Designing a nanobody against a Flavobacteriales ABM domain-containing protein

The target is an ABM domain-containing protein from Flavobacteriales: MKKILMTTILIFIIALYSCDSNSSKNISDSVFHNNELISMVYMKSNNKTEKEIDDFSDYYQKRMNELEPNVLSWKFFKSQNGQITLLERYIDEAAIFNHIENVSEGKPMEQDFIKFLDHFLIDSIEYYGKTSQDFKDTIETFGFPISYKELISGFSK

The starting nanobody, numbered sequentially along its chain: EVQLVESGGGTVQPGGSLRLSCEVSGTDFDESAVGWDRQAPGKQRELVATILMNDKTFYADSVKGRFAISRDKDKNTVYLEMNNLKPEDTAVYYCDVIASDEATGRSYQSWGQGTQVTVSS

The predicted pose of the binder on its target:
Amino acid sequence: MKKILMTTILIFIIALYSCDSNSSKNISDSVFHNNELISMVYMKSNNKTEKEIDDFSDYYQKRMNELEPNVLSWKFFKSQNGQITLLERYIDEAAIFNHIENVSEGKPMEQDFIKFLDHFLIDSIEYYGKTSQDFKDTIETFGFPISYKELISGFSK
Amino acid sequence: EVQLVESGGGTVQPGGSLRLSCEVSGTDFDESAVGWDRQAPGKQRELVATILMNDKTFYADSVKGRFAISRDKDKNTVYLEMNNLKPEDTAVYYCDVIASDEATGRSYQSWGQGTQVTVSS
Repeated sequence: MKKILMTTILIFIIALYSCDSNSSKNISDSVFHNNELISMVYMKSNNKTEKEIDDFSDYYQKRMNELEPNVLSWKFFKSQNGQITLLERYIDEAAIFNHIENVSEGKPMEQDFIKFLDHFLIDSIEYYGKTSQDFKDTIETFGFPISYKELISGFSK
Repeated sequence: EVQLVESGGGTVQPGGSLRLSCEVSGTDFDESAVGWDRQAPGKQRELVATILMNDKTFYADSVKGRFAISRDKDKNTVYLEMNNLKPEDTAVYYCDVIASDEATGRSYQSWGQGTQVTVSS
């Protein structure tokens, strides 16, 4: 792209650094979602055994995968001290709103969510990404301790 | 110190009704989730019903349509109305509260001592 070389060295360096982005951009755009939201849910067992937690975690992530196509990832992690961390990736804010609807009364995951509360005590939630005031107002009604962090920079492959 | 005091348990025949009450003190009741668990002999404790801070309610499948959870924020009290009781509802019923500790930023849960519900002929 010779136009960048002709105008500025800094712009040219940036453009060369991003060179051949048509192919990379198609791959990057399909994997890197500009409006992605990441949720980190910190929890502990609600008086369940490790096997019960493992079995239910496996069940719940499969239900999420089946029923919520705009949820990009749902992973349960455990640490030596018994803390359980749930990593959730949503393509955008609308995907989170759809999840909230799906666990509501009369919706497909209502009973899955009551079982979630039977298995896990939520300690706190962290949201990473761009969040609207409407989202904050909605999620804060659930009463869990929440913090929000905005993206400075990053990539996905 | 959080204290939860359950009352209203007892013995009833199948098809009968009971109303459980739980008075909660020592925490900000208005900003807490409150609920009822039960534990039958030889079984694990299970969540029966919960009411979240936004007043959304959730029920275990086994009690949905027969039990109703409610609360009175002015009296710091949560209720469980139990109708059409069955022998399988026999258990110790525990009130629970989940609240946030602002100093630590963590949730905590407390239970009462429980109240016995027995459904038998």

All structures and binding outcomes here are computational estimates, and none has been measured.

What happens if the binder changes T to S at position 50 in CDR2 and G to P at position 105 in CDR3? The modelled interface deteriorates sharply, and both changes are dropped. T50 only grazes target I114 and L117, as G105 does target D123, S124 and P145. The variant cannot be placed reliably, so contacts offer no explanation, though proline may forbid a loop shape that glycine allows.

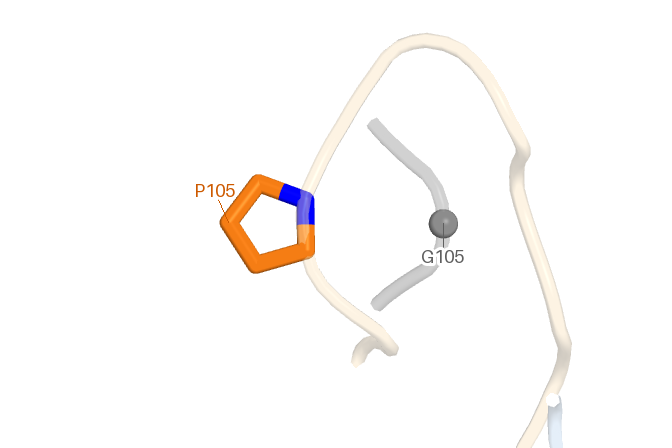
G to P at position 105 is overlaid on the earlier pose, with old side chains gray, new ones orange and target residues blue, though none is near enough to draw here. The close-ups each come from a single predicted structure, whose polar contacts are dashed; a bond that most other predictions lack is treated as absent in the text.

How about A to I at position 33 in CDR1, with R to L at position 106 in CDR3? The pair is expected to help and becomes the parent sequence, the base for further changes. A33 has no stable partner, whereas I33 reaches target F144. L106 rests against target D123, which arginine only brushed. Either gain in packing could be responsible.

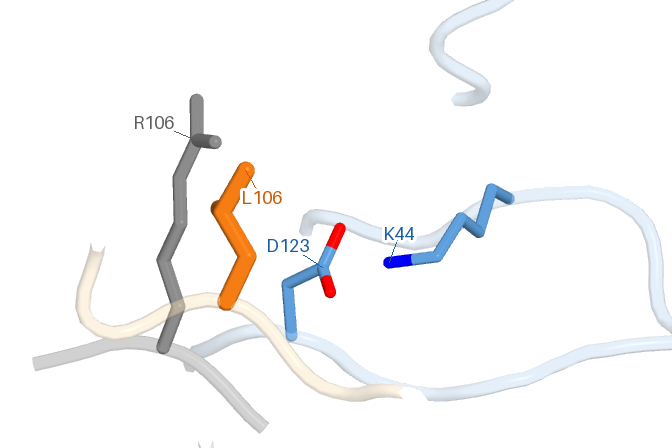
R to L at position 106 is shown with target K44 and D123.

Within CDR2, what do L to V at position 52 and N to I at position 54 do? This variant is predicted to bind more weakly, so the parent sequence stays. Both residues at 52 merely skim target L117. N54 hydrogen-bonds to target T141 and lies against T141 and F142, while isoleucine keeps only the T141 packing. Losing the polar amide plausibly contributes.

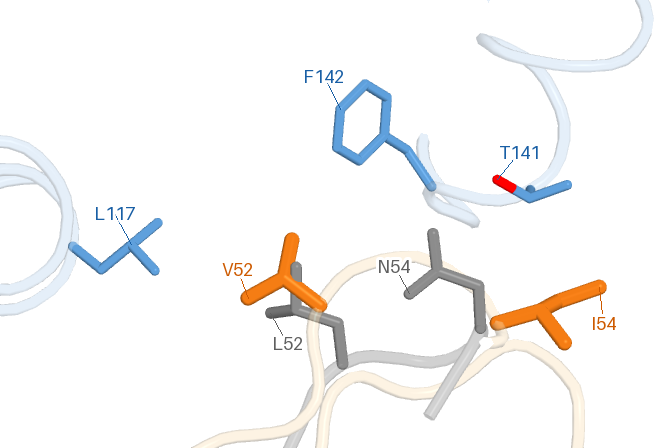
N to I at position 54 and L to V at position 52 appear with target L117, T141 and F142.

What if L to V at position 52, F to L at position 58 and Y to F at position 59, all in CDR2, join L to F at position 106? The combination is predicted to be very damaging and is discarded. In the parent sequence, F58 sits against target F113 and I114, the Y59 backbone hydrogen-bonds to target Q111, and L106 meets target D123. With no dependable model of the variant, no single change can be blamed.

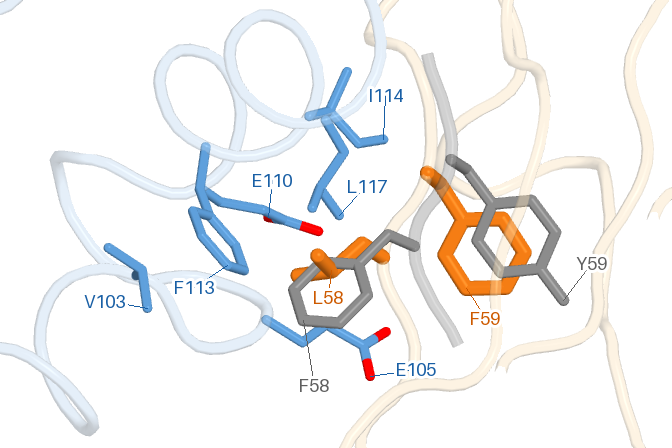
F to L at position 58 and Y to F at position 59 appear with target V103, E105, E110, F113, I114 and L117.

How does L to F at position 52 fare alone? The modelled interface improves, and the change is carried forward. Where leucine grazed target L117, phenylalanine nestles against F113, L117, F142 and F144, apparently filling a hydrophobic, largely aromatic patch. Next door, binder M53 gains a backbone hydrogen bond with target F142.

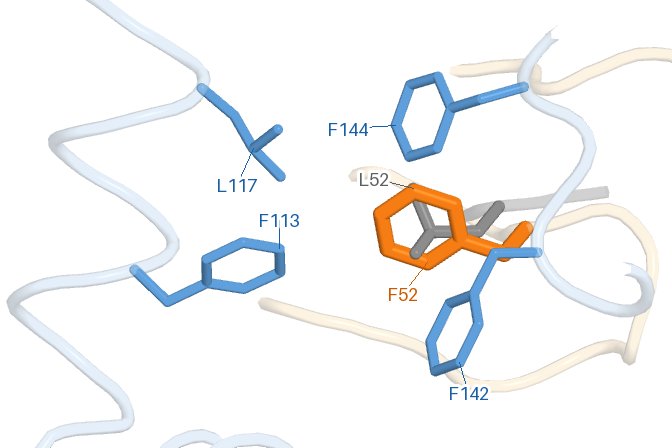
L to F at position 52 is shown with target F113, L117, F142 and F144.

In CDR3, what comes of G to D at position 105 and L to R at position 106? They are predicted to be tolerated without benefit, and are not kept. D105 remains as peripheral as glycine. R106 keeps the packing with target D123 and adds a salt bridge. Perhaps the new aspartate's negative charge offsets that attraction, or the bridge is worth little.

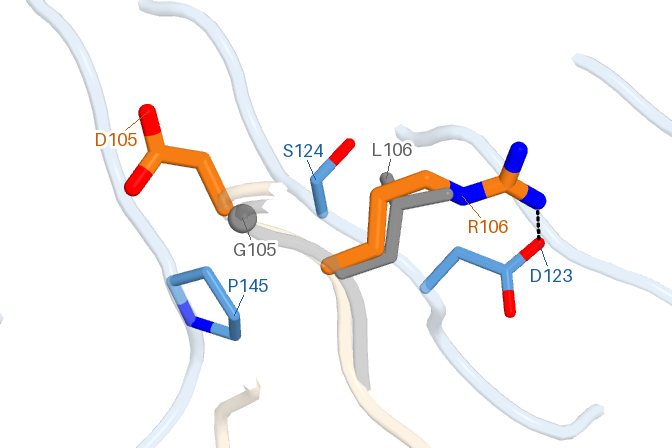
L to R at position 106 and G to D at position 105 appear with target D123, S124 and P145.

And F to L at position 52, together with S to N at position 107 in CDR3? This round is expected to hurt badly, leaving the parent sequence in place. Of the ring's target partners, leucine retains only F142. S107 hydrogen-bonds to the backbones of target I122 and D123 and leans on D123 and P145. Asparagine keeps only the I122 bond among these, while its backbone gains one to target K44. Losses at both positions probably matter.

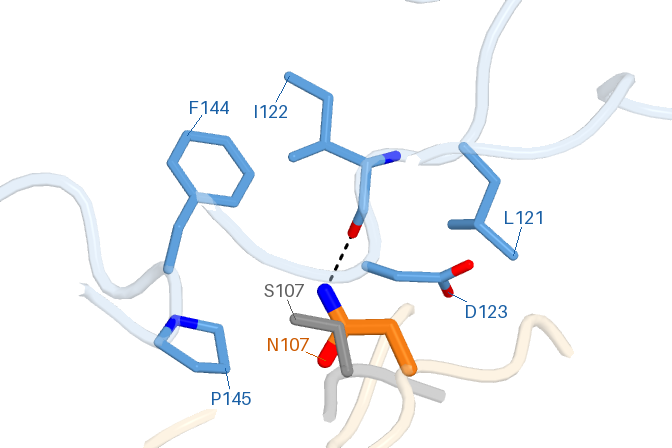
S to N at position 107 is shown with target L121, I122, D123, F144 and P145.

What follows from Y to R at position 59 and S to D at position 107? Binding is predicted to be weaker, and neither is adopted. R59 loses the backbone hydrogen bond to target Q111. D107 still meets target P145 but gives up the bonds to I122 and D123, and binder L106 also parts from D123. Repulsion between the aspartates is a plausible cause.

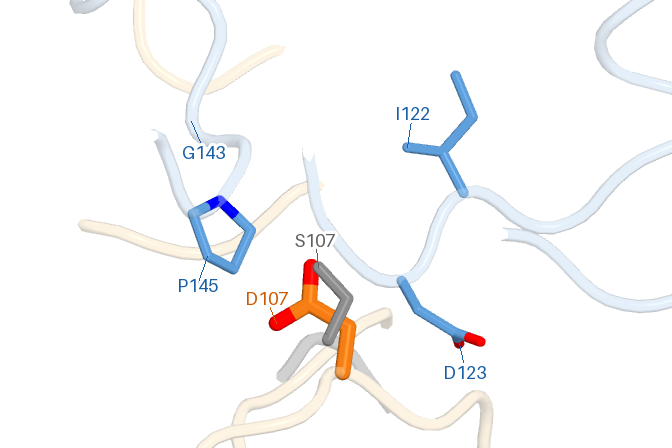
S to D at position 107 is shown with target I122, D123, G143 and P145.

At the same sites, what about Y to L at position 59 and S to G at position 107? The modelled interface deteriorates severely, and the parent sequence stands. No trustworthy bound arrangement emerges. Glycine removes the hydroxyl that bonds to target I122 and may loosen the loop, but its effect cannot be separated from the loss of tyrosine.

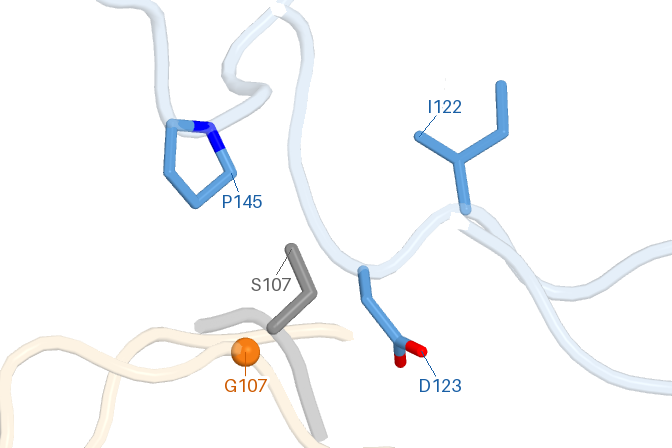
S to G at position 107 is overlaid on the earlier pose with target I122, D123 and P145.

What does F to S at position 52 do by itself? It is predicted to be highly damaging, so F52 stays. The variant has no convincing placement on the target. Small, polar serine presumably cannot cover the patch formed by target F113, L117, F142 and F144.

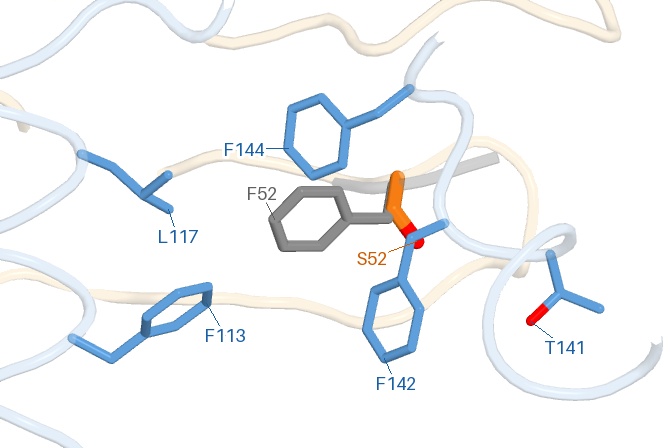
F to S at position 52 is overlaid on the earlier pose with target F113, L117, T141, F142 and F144.

And F to H at position 52? This too is expected to hurt greatly and is rejected. Again the complex cannot be modelled with confidence. Histidine is aromatic, but smaller and more polar than phenylalanine, which suggests that the patch needs hydrophobic bulk and that a ring alone is insufficient.

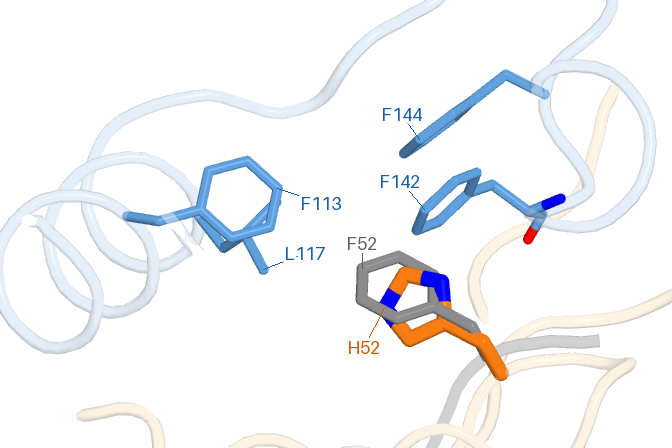
F to H at position 52 is overlaid on the earlier pose with target F113, L117, F142 and F144.

One step along CDR2, what is the effect of M to V at position 53? The modelled interface is about as good as before, and the parent sequence keeps methionine. Both residues make the backbone hydrogen bond with target F142 and touch G143, while other packing shifts from T141 to F142. The backbone seems to matter more here than the choice between these side chains.

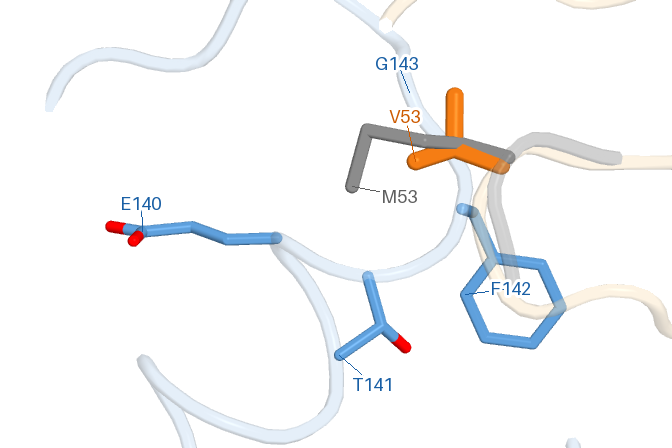
M to V at position 53 is shown with target E140, T141, F142 and G143.

Still in CDR2, how do K to M at position 56 and F to L at position 58 fare? The variant is predicted to bind more tightly and becomes the parent sequence. M56 lies against target F142 as lysine did, but an uncharged chain may suit that ring better. L58 contacts target F113 and I114, whereas F58 in the outgoing parent sequence reaches only F113. Neither change is isolated, but L58 is evidently acceptable here despite belonging to an earlier discarded combination.

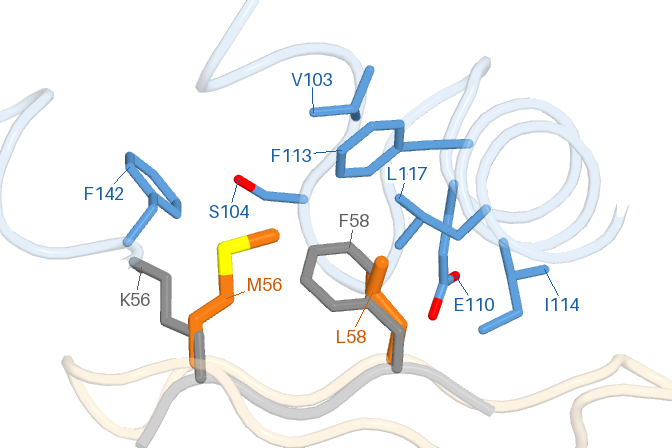
F to L at position 58 and K to M at position 56 appear with target V103, S104, E110, F113, I114, L117 and F142.

Back in CDR3, what do I to V at position 98 and S to W at position 107 do? The pair is expected to hurt, so the parent sequence is unchanged. I98 rests against target L121, while the shorter valine has no lasting partner. W107 keeps a hydrogen bond to the backbone of target I122 and adds packing against F144, but the backbone bond with D123 disappears, as does binder L106's contact with that residue. The bulky ring may displace the loop, though the lost L121 packing could matter as much.

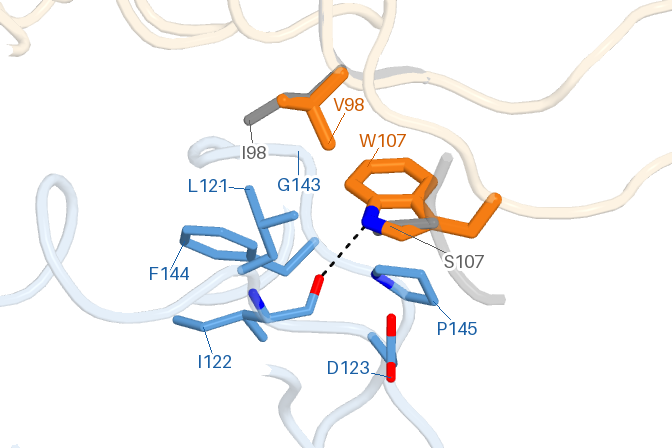
S to W at position 107 and I to V at position 98 appear with target L121, I122, D123, G143, F144 and P145.

What happens with M to V at position 53 and T to K at position 57 in CDR2, plus S to I at position 100 and Q to R at position 109 in CDR3? This round is predicted to be advantageous, and all four are kept. V53 preserves the backbone bond with target F142. K57 brushes target E105 and E110, where threonine had no lasting contact, and binder K64 gains a salt bridge with E105, so positive charge may suit this acidic stretch. I100 only grazes target P145. R109 trades packing against target L121 for a hydrogen bond to the L117 backbone. Since V53 alone made little difference earlier, the benefit probably lies with the others or the combination.

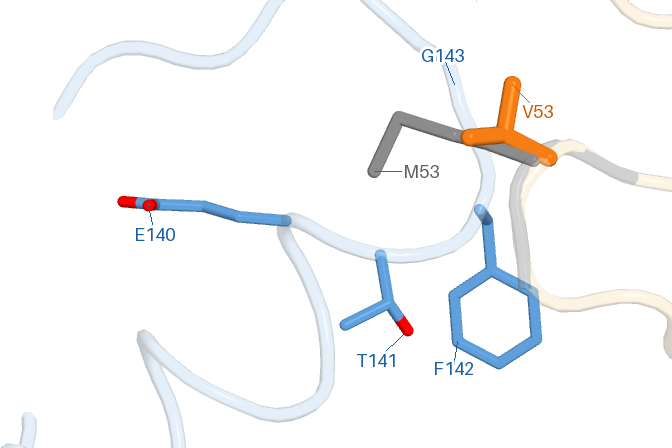
M to V at position 53 is shown with target E140, T141, F142 and G143.

That variant is the best overall, with a confidently modelled interface, and is predicted to bind much more tightly than the start: EVQLVESGGGTVQPGGSLRLSCEVSGTDFDESIVGWDRQAPGKQRELVATIFVNDMKLYADSVKGRFAISRDKDKNTVYLEMNNLKPEDTAVYYCDVIAIDEATGLSYRSWGQGTQVTVSS

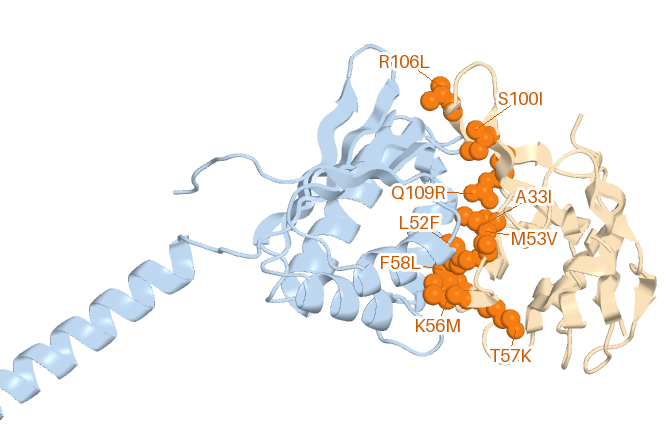
The whole final complex shows the target in pale blue and the binder in pale orange, with side chains that differ from the start as orange spheres.

So what does this target want from a binder? Most clearly, the predictions favor phenylalanine at binder position 52, against target F113, L117, F142 and F144. They also favor hydrophobic side chains around it, although these arrived alongside other changes: I33 by target F144, M56 by F142, and L58 by F113 and I114. The binder's unchanged framework L47 adds packing against target I114, L117 and D118.

Beside this hydrophobic core, the favored designs keep hydrogen bonds from binder N54 to target T141, from the backbone at 53 to target F142, and from S107 to the backbone of target I122. Positive charge appears welcome near target E105 and E110, though a salt bridge to D123 brings no net gain in the pairing tried. The predictions argue against smaller or more polar residues at 52. Less certainly, because the changes came in groups, they discourage proline at 105 and replacing N54, Y59 or S107.